The target is a carrier domain-containing protein from the Microgenomates group.

Target sequence: MDRQDILKTIQTVCSETIGIDPKEITPHADLRDDLGLSLPDIANILTNLQAPLHLVIPKEQVKSLLVDMVTVEDIITFVEDELVMS

Starting nanobody, numbered sequentially along the chain: QVQLVETGGGLVQAGGSLRLSCAASGNISSIAAYGWFRQAPGKQRELVAAIINGWLELYADSVKGRFTISRDNTKGSVYLQMNSLKPEDTAVYYCAAETEGRGGPAQSYWGRGTQVTVSS

Predicted structure:
């Protein structure tokens, strides 16, 4: 699964979970300041990424990600790293 | 509309403790998360602690084990207990409340902030 496929999946999940226009979801977009995503929104998006990406994200990892993630790029990088390790 | 008012800031010596309180009023039934953010001079605002949907408590690494977020359902207040304070904890602390997005961006509400100063 390449980077563009990962971004497309993120766009689909964001649109289905929150209703944000997928065109607004670019790698440099700030999750909070540009996209208006709250902490509950980001948590829901991470949860909903698990099935289409065949990932399991433990609760403690969700907490760490919510603290550290700033941009869509951070989600893409996380997914890339998890897919390499699987 | 949601209004948030922080109290409990002040000057304290290193190693001391403070308890911040946040009173939330207005249409608070839609709030899915409460949090504390801080901003030191010349730095970006950073997440300190949050409680999401009453079950997910998260903390910045720099405050884990020293700070505790809590909510008093009886009083409808959100608290940040800050123990073992360090000079690097000096900042303006903001209470925040957030909704979930529904067909668009979430709503975020912020207090005016309370100054915490930790002297060495």

All structures and outcomes here are computed predictions, and none has been tested experimentally.

## Mutant 1: E98W

Predicted binding deteriorates sharply after E98W, in the binder's CDR3. The glutamate forms a salt bridge with target R32, rests against S38 and hydrogen-bonds to the backbone of L39. Tryptophan is bulky and uncharged, probably a poor fit for this polar site, and the mutant cannot be placed reliably on the target.

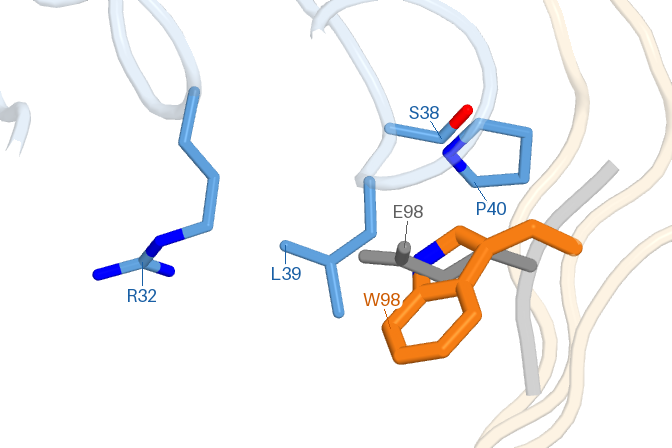
E98W near target R32, S38, L39 and P40, with the old side chain gray, the new one orange and target residues blue. Only one of the repeated predictions is pictured each time, with dashes for its possible hydrogen bonds; some don't hold up in repeat predictions, and the text doesn't count them.

## Mutant 2: L56Y

Under L56Y, in CDR2, computed affinity rises. The leucine lies against target K59 and K63, whereas the tyrosine only grazes K63. The gain may be indirect: binder W55 now reaches target A43 and V62, and binder F37 meets target R32. This mutant becomes the parent.

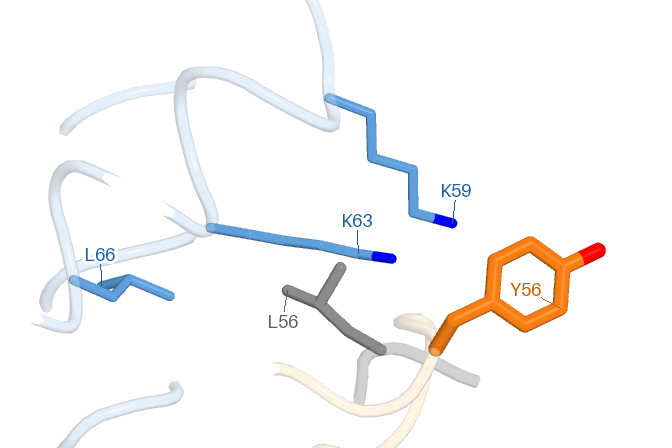
L56Y with target K59, K63 and L66.

## Mutant 3: R102G

Comparing R102G with the parent, the predicted advantage goes to the parent. Both residues merely brush target I18, but binder P105 loses its contact with target G36. Glycine may loosen this stretch of CDR3.

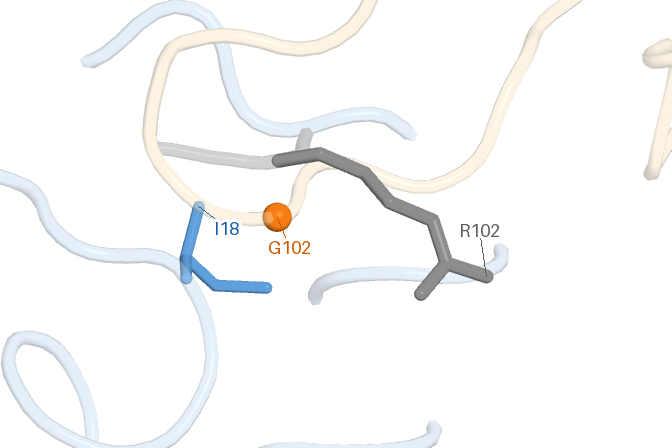
R102G beside target I18.

## Mutant 4: E100T

E100T, also in CDR3, brings a large impairment in modelled binding. The glutamate rests on target P40, while the shorter threonine only skims S38, P40 and D41. Binder Y56 gains contact with target K63, but binder G104 loses its backbone hydrogen bond to target I18. A β-branched residue may distort the loop here.

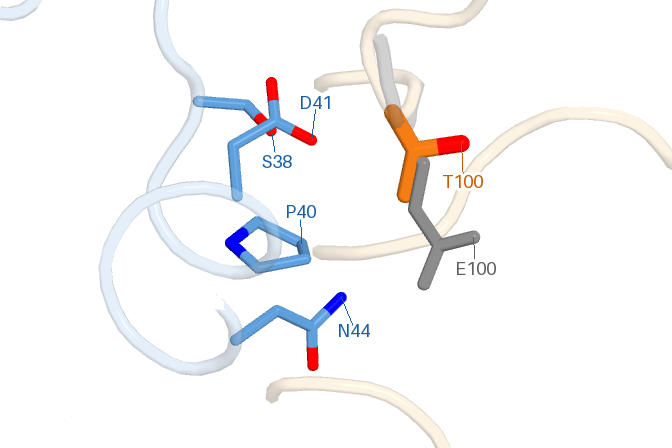
E100T with target S38, P40, D41 and N44.

## Mutant 5: I52S

In the I52S mutant, the predicted interaction is weakened. This CDR2 isoleucine covers target L39 and P40, both nonpolar. The small, polar serine keeps no consistent contact, and although binder Y56 settles against target K63, that apparently does not repay the lost hydrophobic packing.

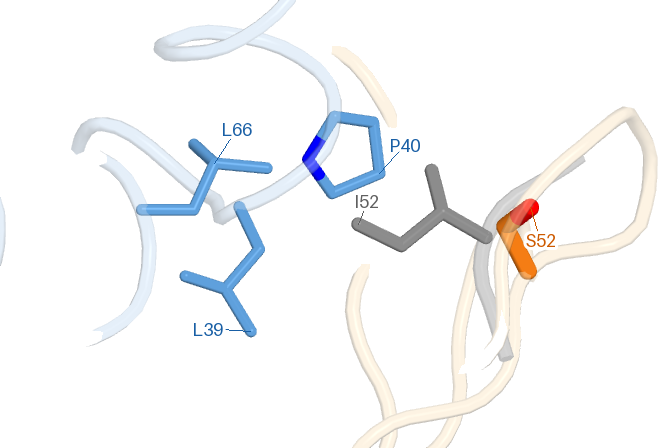
I52S with target L39, P40 and L66.

## Mutant 6: I52V

What I52V does is boost predicted binding. Valine keeps the hydrophobic contact with target L39 and P40 with one carbon fewer, which may let CDR2 seat differently. Binder W55 gains a backbone hydrogen bond to target K59, and binder Y56 now leans on target A43 and K59.

In exchange, binder F37, L47 and W55 let go of target R32, V67 and A43, respectively. The parent now carries L56Y and I52V.

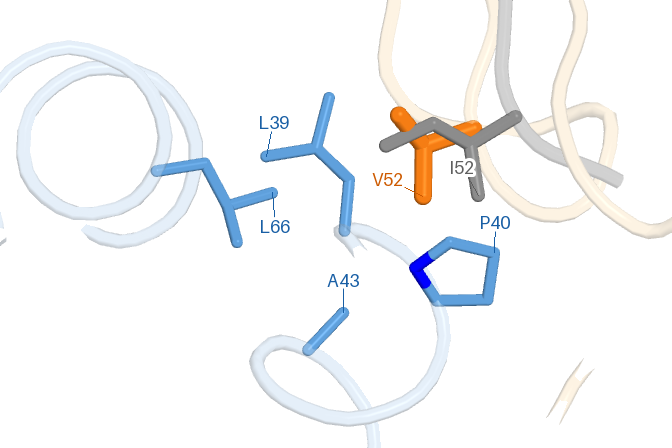
I52V with target L39, P40, A43 and L66.

## Mutant 7: Y56V

Modelled binding falls steeply after Y56V. In the current parent, the tyrosine spans target A43, K59, V62, K63 and L66, a helical surface of nonpolar groups and lysine stems well suited to an aromatic ring. Valine is probably too short to cover it, and no dependable binding geometry emerges.

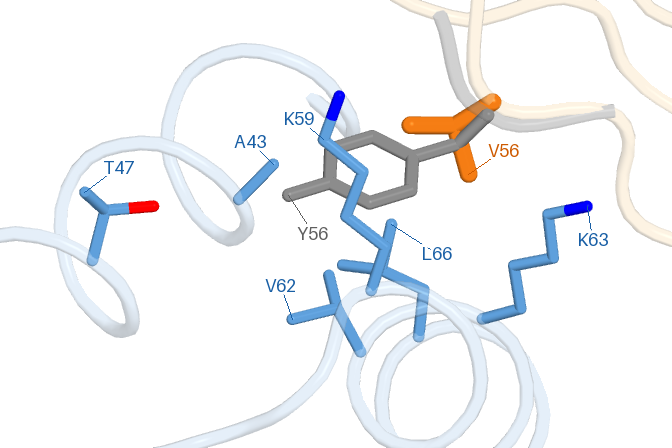
Y56V with target A43, T47, K59, V62, K63 and L66.

## Mutant 8: E100L

Under E100L, expected affinity moves downward. In this parent the glutamate hydrogen-bonds to target N44, and leucine trades that bond for nonpolar contact with P40. Together with E100T, this suggests that the position needs both reach and a polar tip.

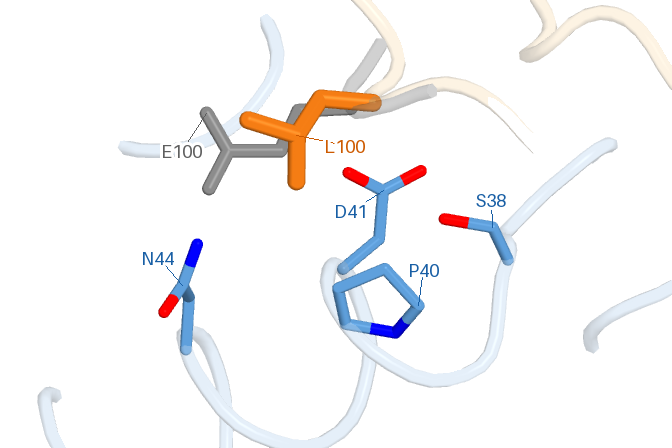
E100L with target S38, P40, D41 and N44.

## Mutant 9: E98K

Between E98K and the parent, the prediction favors the parent by a wide margin. Lysine puts a positive charge where glutamate pairs with target R32, and it cannot accept a hydrogen bond from the L39 backbone. Repulsion may add to those losses, and the mutant's placement is uncertain.

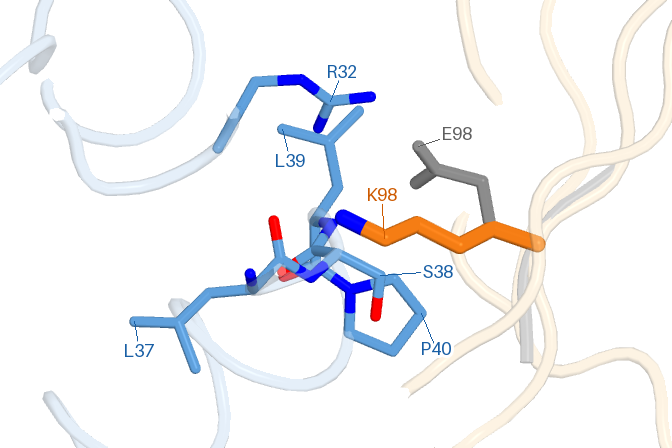
E98K laid onto the parent's pose, with target R32, L37, S38, L39 and P40.

## Mutant 10: L58R

The replacement L58R, in CDR2, severely impairs computed binding. The leucine nestles against target K63 and L66. Arginine would bring a long, positively charged side chain to a hydrophobic contact beside a lysine, which may explain why no credible complex is found.

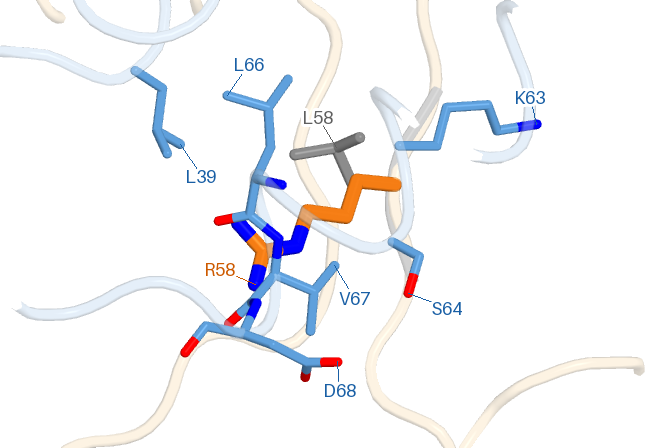
L58R laid onto the parent's pose, with target L39, K63, S64, L66, V67 and D68.

## Mutant 11: T99G

In the T99G mutant, the interaction is predicted to weaken. This CDR3 position hydrogen-bonds to target S38 through its backbone, and glycine keeps that bond. Binder L47 even regains target V67. The contacts do not explain the decline, though added loop flexibility might.

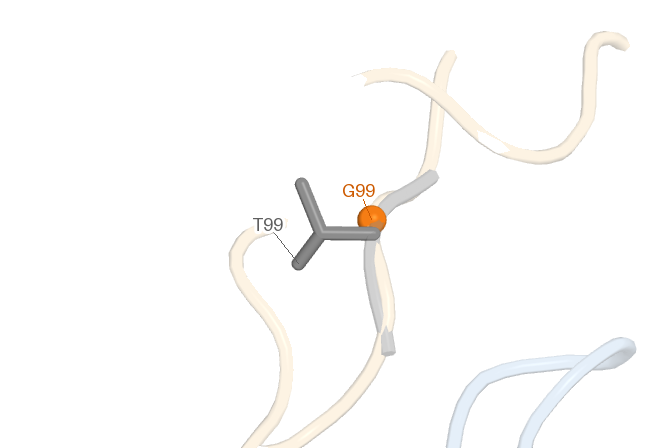
T99G, with no target residue close enough to be drawn.

## Mutant 12: G104L

G104L reduces modelled binding. The glycine lightly touches target I18 and I20, and leucine only brushes I18. Binder L47 picks up target V67, but binder A106 loses its backbone hydrogen bond to target G36 and its contact with S38, and binder Y56 leaves target A43. CDR3 may need a backbone shape here that glycine adopts more easily.

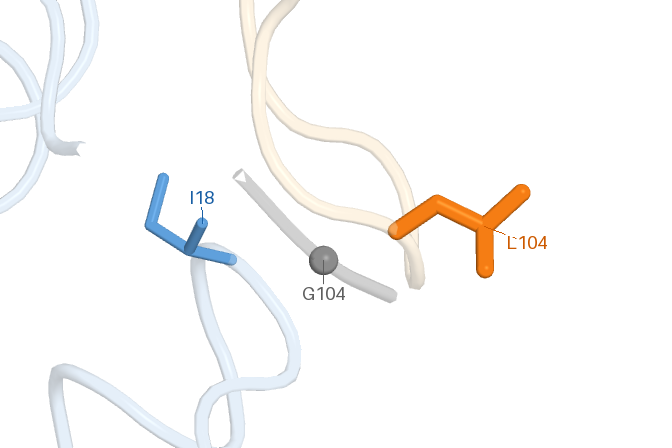
G104L beside target I18.

## Mutant 13: E57P

Predicted binding declines after E57P, in CDR2. Either residue makes only glancing contact with target K63, so the effect probably passes through the neighbors. Binder W55 loses its backbone hydrogen bond to target K59, and binder Y56 comes away from target A43 and K59.

Binder W55 instead meets target A43 and V62, and binder F37 returns to target R32. Proline's constrained backbone seems to undo much of the rearrangement seen with I52V.

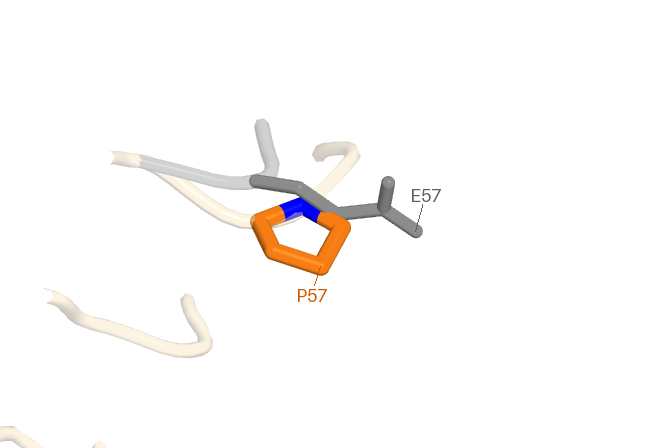
E57P, with no target residue near enough to be shown.

## Mutant 14: W55Y

Under W55Y, also in CDR2, computed affinity moves upward. Like tryptophan, tyrosine lies along target K59 and hydrogen-bonds to it through the backbone. A smaller ring evidently suffices, but the unchanged contacts do not reveal why it does better. W55Y joins L56Y and I52V in the parent.

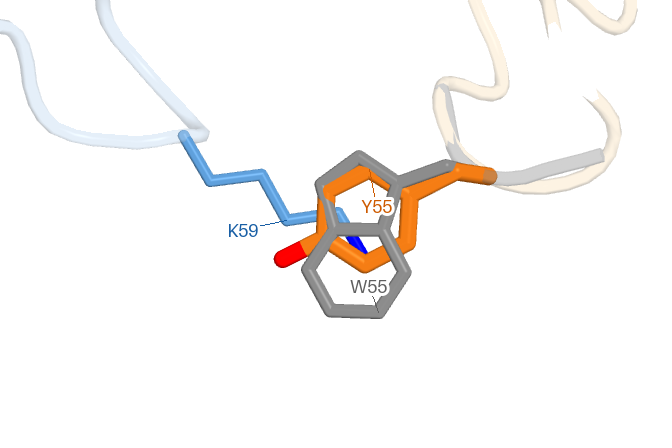
W55Y beside target K59.

## Mutant 15: T99I

Set against T99I, the parent holds a large predicted advantage. The backbone hydrogen bond to target S38 survives, so again the contacts offer no explanation. Since both glycine and isoleucine fare worse, threonine's size or hydroxyl may help to shape CDR3.

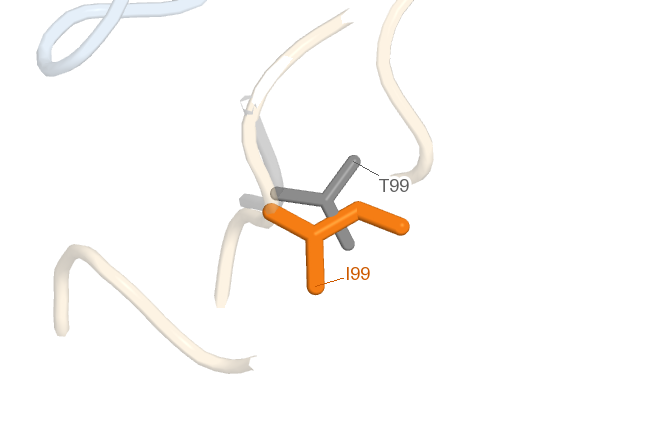
T99I, with no target residue within drawing range.

## Mutant 16: P105S

When the binder is changed by P105S, modelled binding suffers. The proline ring sits against target G36, whereas serine makes no lasting contact with the target. The replacement probably costs both a snug fit and some rigidity in CDR3.

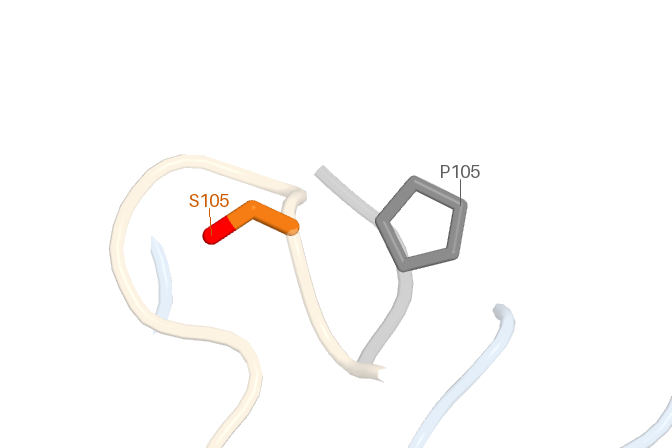
P105S with the parent laid onto the mutant's pose, and no target residue close enough to be drawn.

## Mutant 17: E98L

In the E98L mutant, the predicted interaction is greatly weakened, and the binder's position on the target is unresolved. Leucine is roughly glutamate's size, yet can neither pair with target R32 nor hydrogen-bond to the L39 backbone. Aromatic, basic and aliphatic replacements all fare badly here, pointing to the missing carboxylate as the common cause.

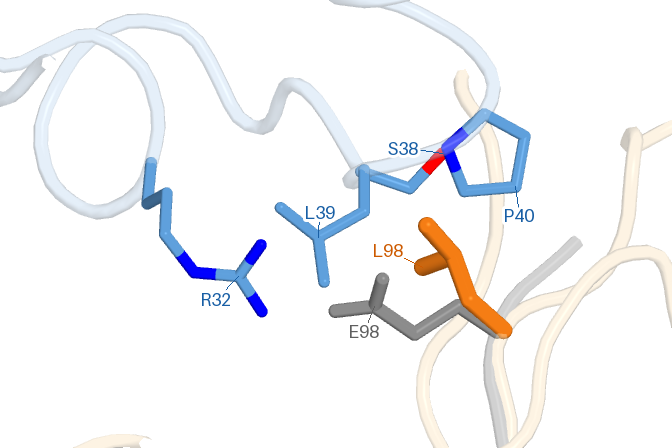
E98L laid onto the parent's pose, with target R32, S38, L39 and P40.

## The resulting design

The best design overall carries I52V, W55Y and L56Y, all in CDR2. It is predicted to bind far better than the starting nanobody, and its interface is modelled with confidence.

Final sequence: QVQLVETGGGLVQAGGSLRLSCAASGNISSIAAYGWFRQAPGKQRELVAAIVNGYYELYADSVKGRFTISRDNTKGSVYLQMNSLKPEDTAVYYCAAETEGRGGPAQSYWGRGTQVTVSS

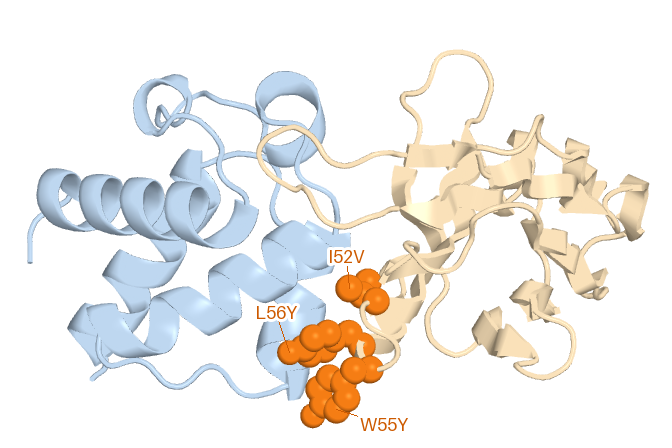
The whole final complex, with the target pale blue, the binder pale orange and the side chains that differ from the start as orange spheres.

## What this target wants

The predictions favor a polar anchor in CDR3. Binder E98 supplies a carboxylate for target R32 and the L39 backbone, and binder E100 offers a long, polar side chain to target N44. The backbones of binder T99, G101, G103 and A106 hydrogen-bond to target S38, D41, I18 and G36, respectively. Binder T99, R102, G104 and P105 are best kept, probably because they support the loop's shape.

In CDR2, the predictions favor nonpolar and aromatic side chains of suitable size. Binder V52 covers target L39 and P40, while binder Y55 follows target K59. Binder Y56 spreads over the target's helical surface from A43 to L66, and binder L58 sits against target K63 and L66. Binder A32, A33 and N53 at target P40, and binder L47 at target V67, complete the interface, though these positions are untested.

The predictions argue most strongly against losing the carboxylate at binder position 98, or placing valine at 56, arginine at 58, isoleucine at 99 or threonine at 100. They also disfavor serine at 52, proline at 57 and leucine at 100.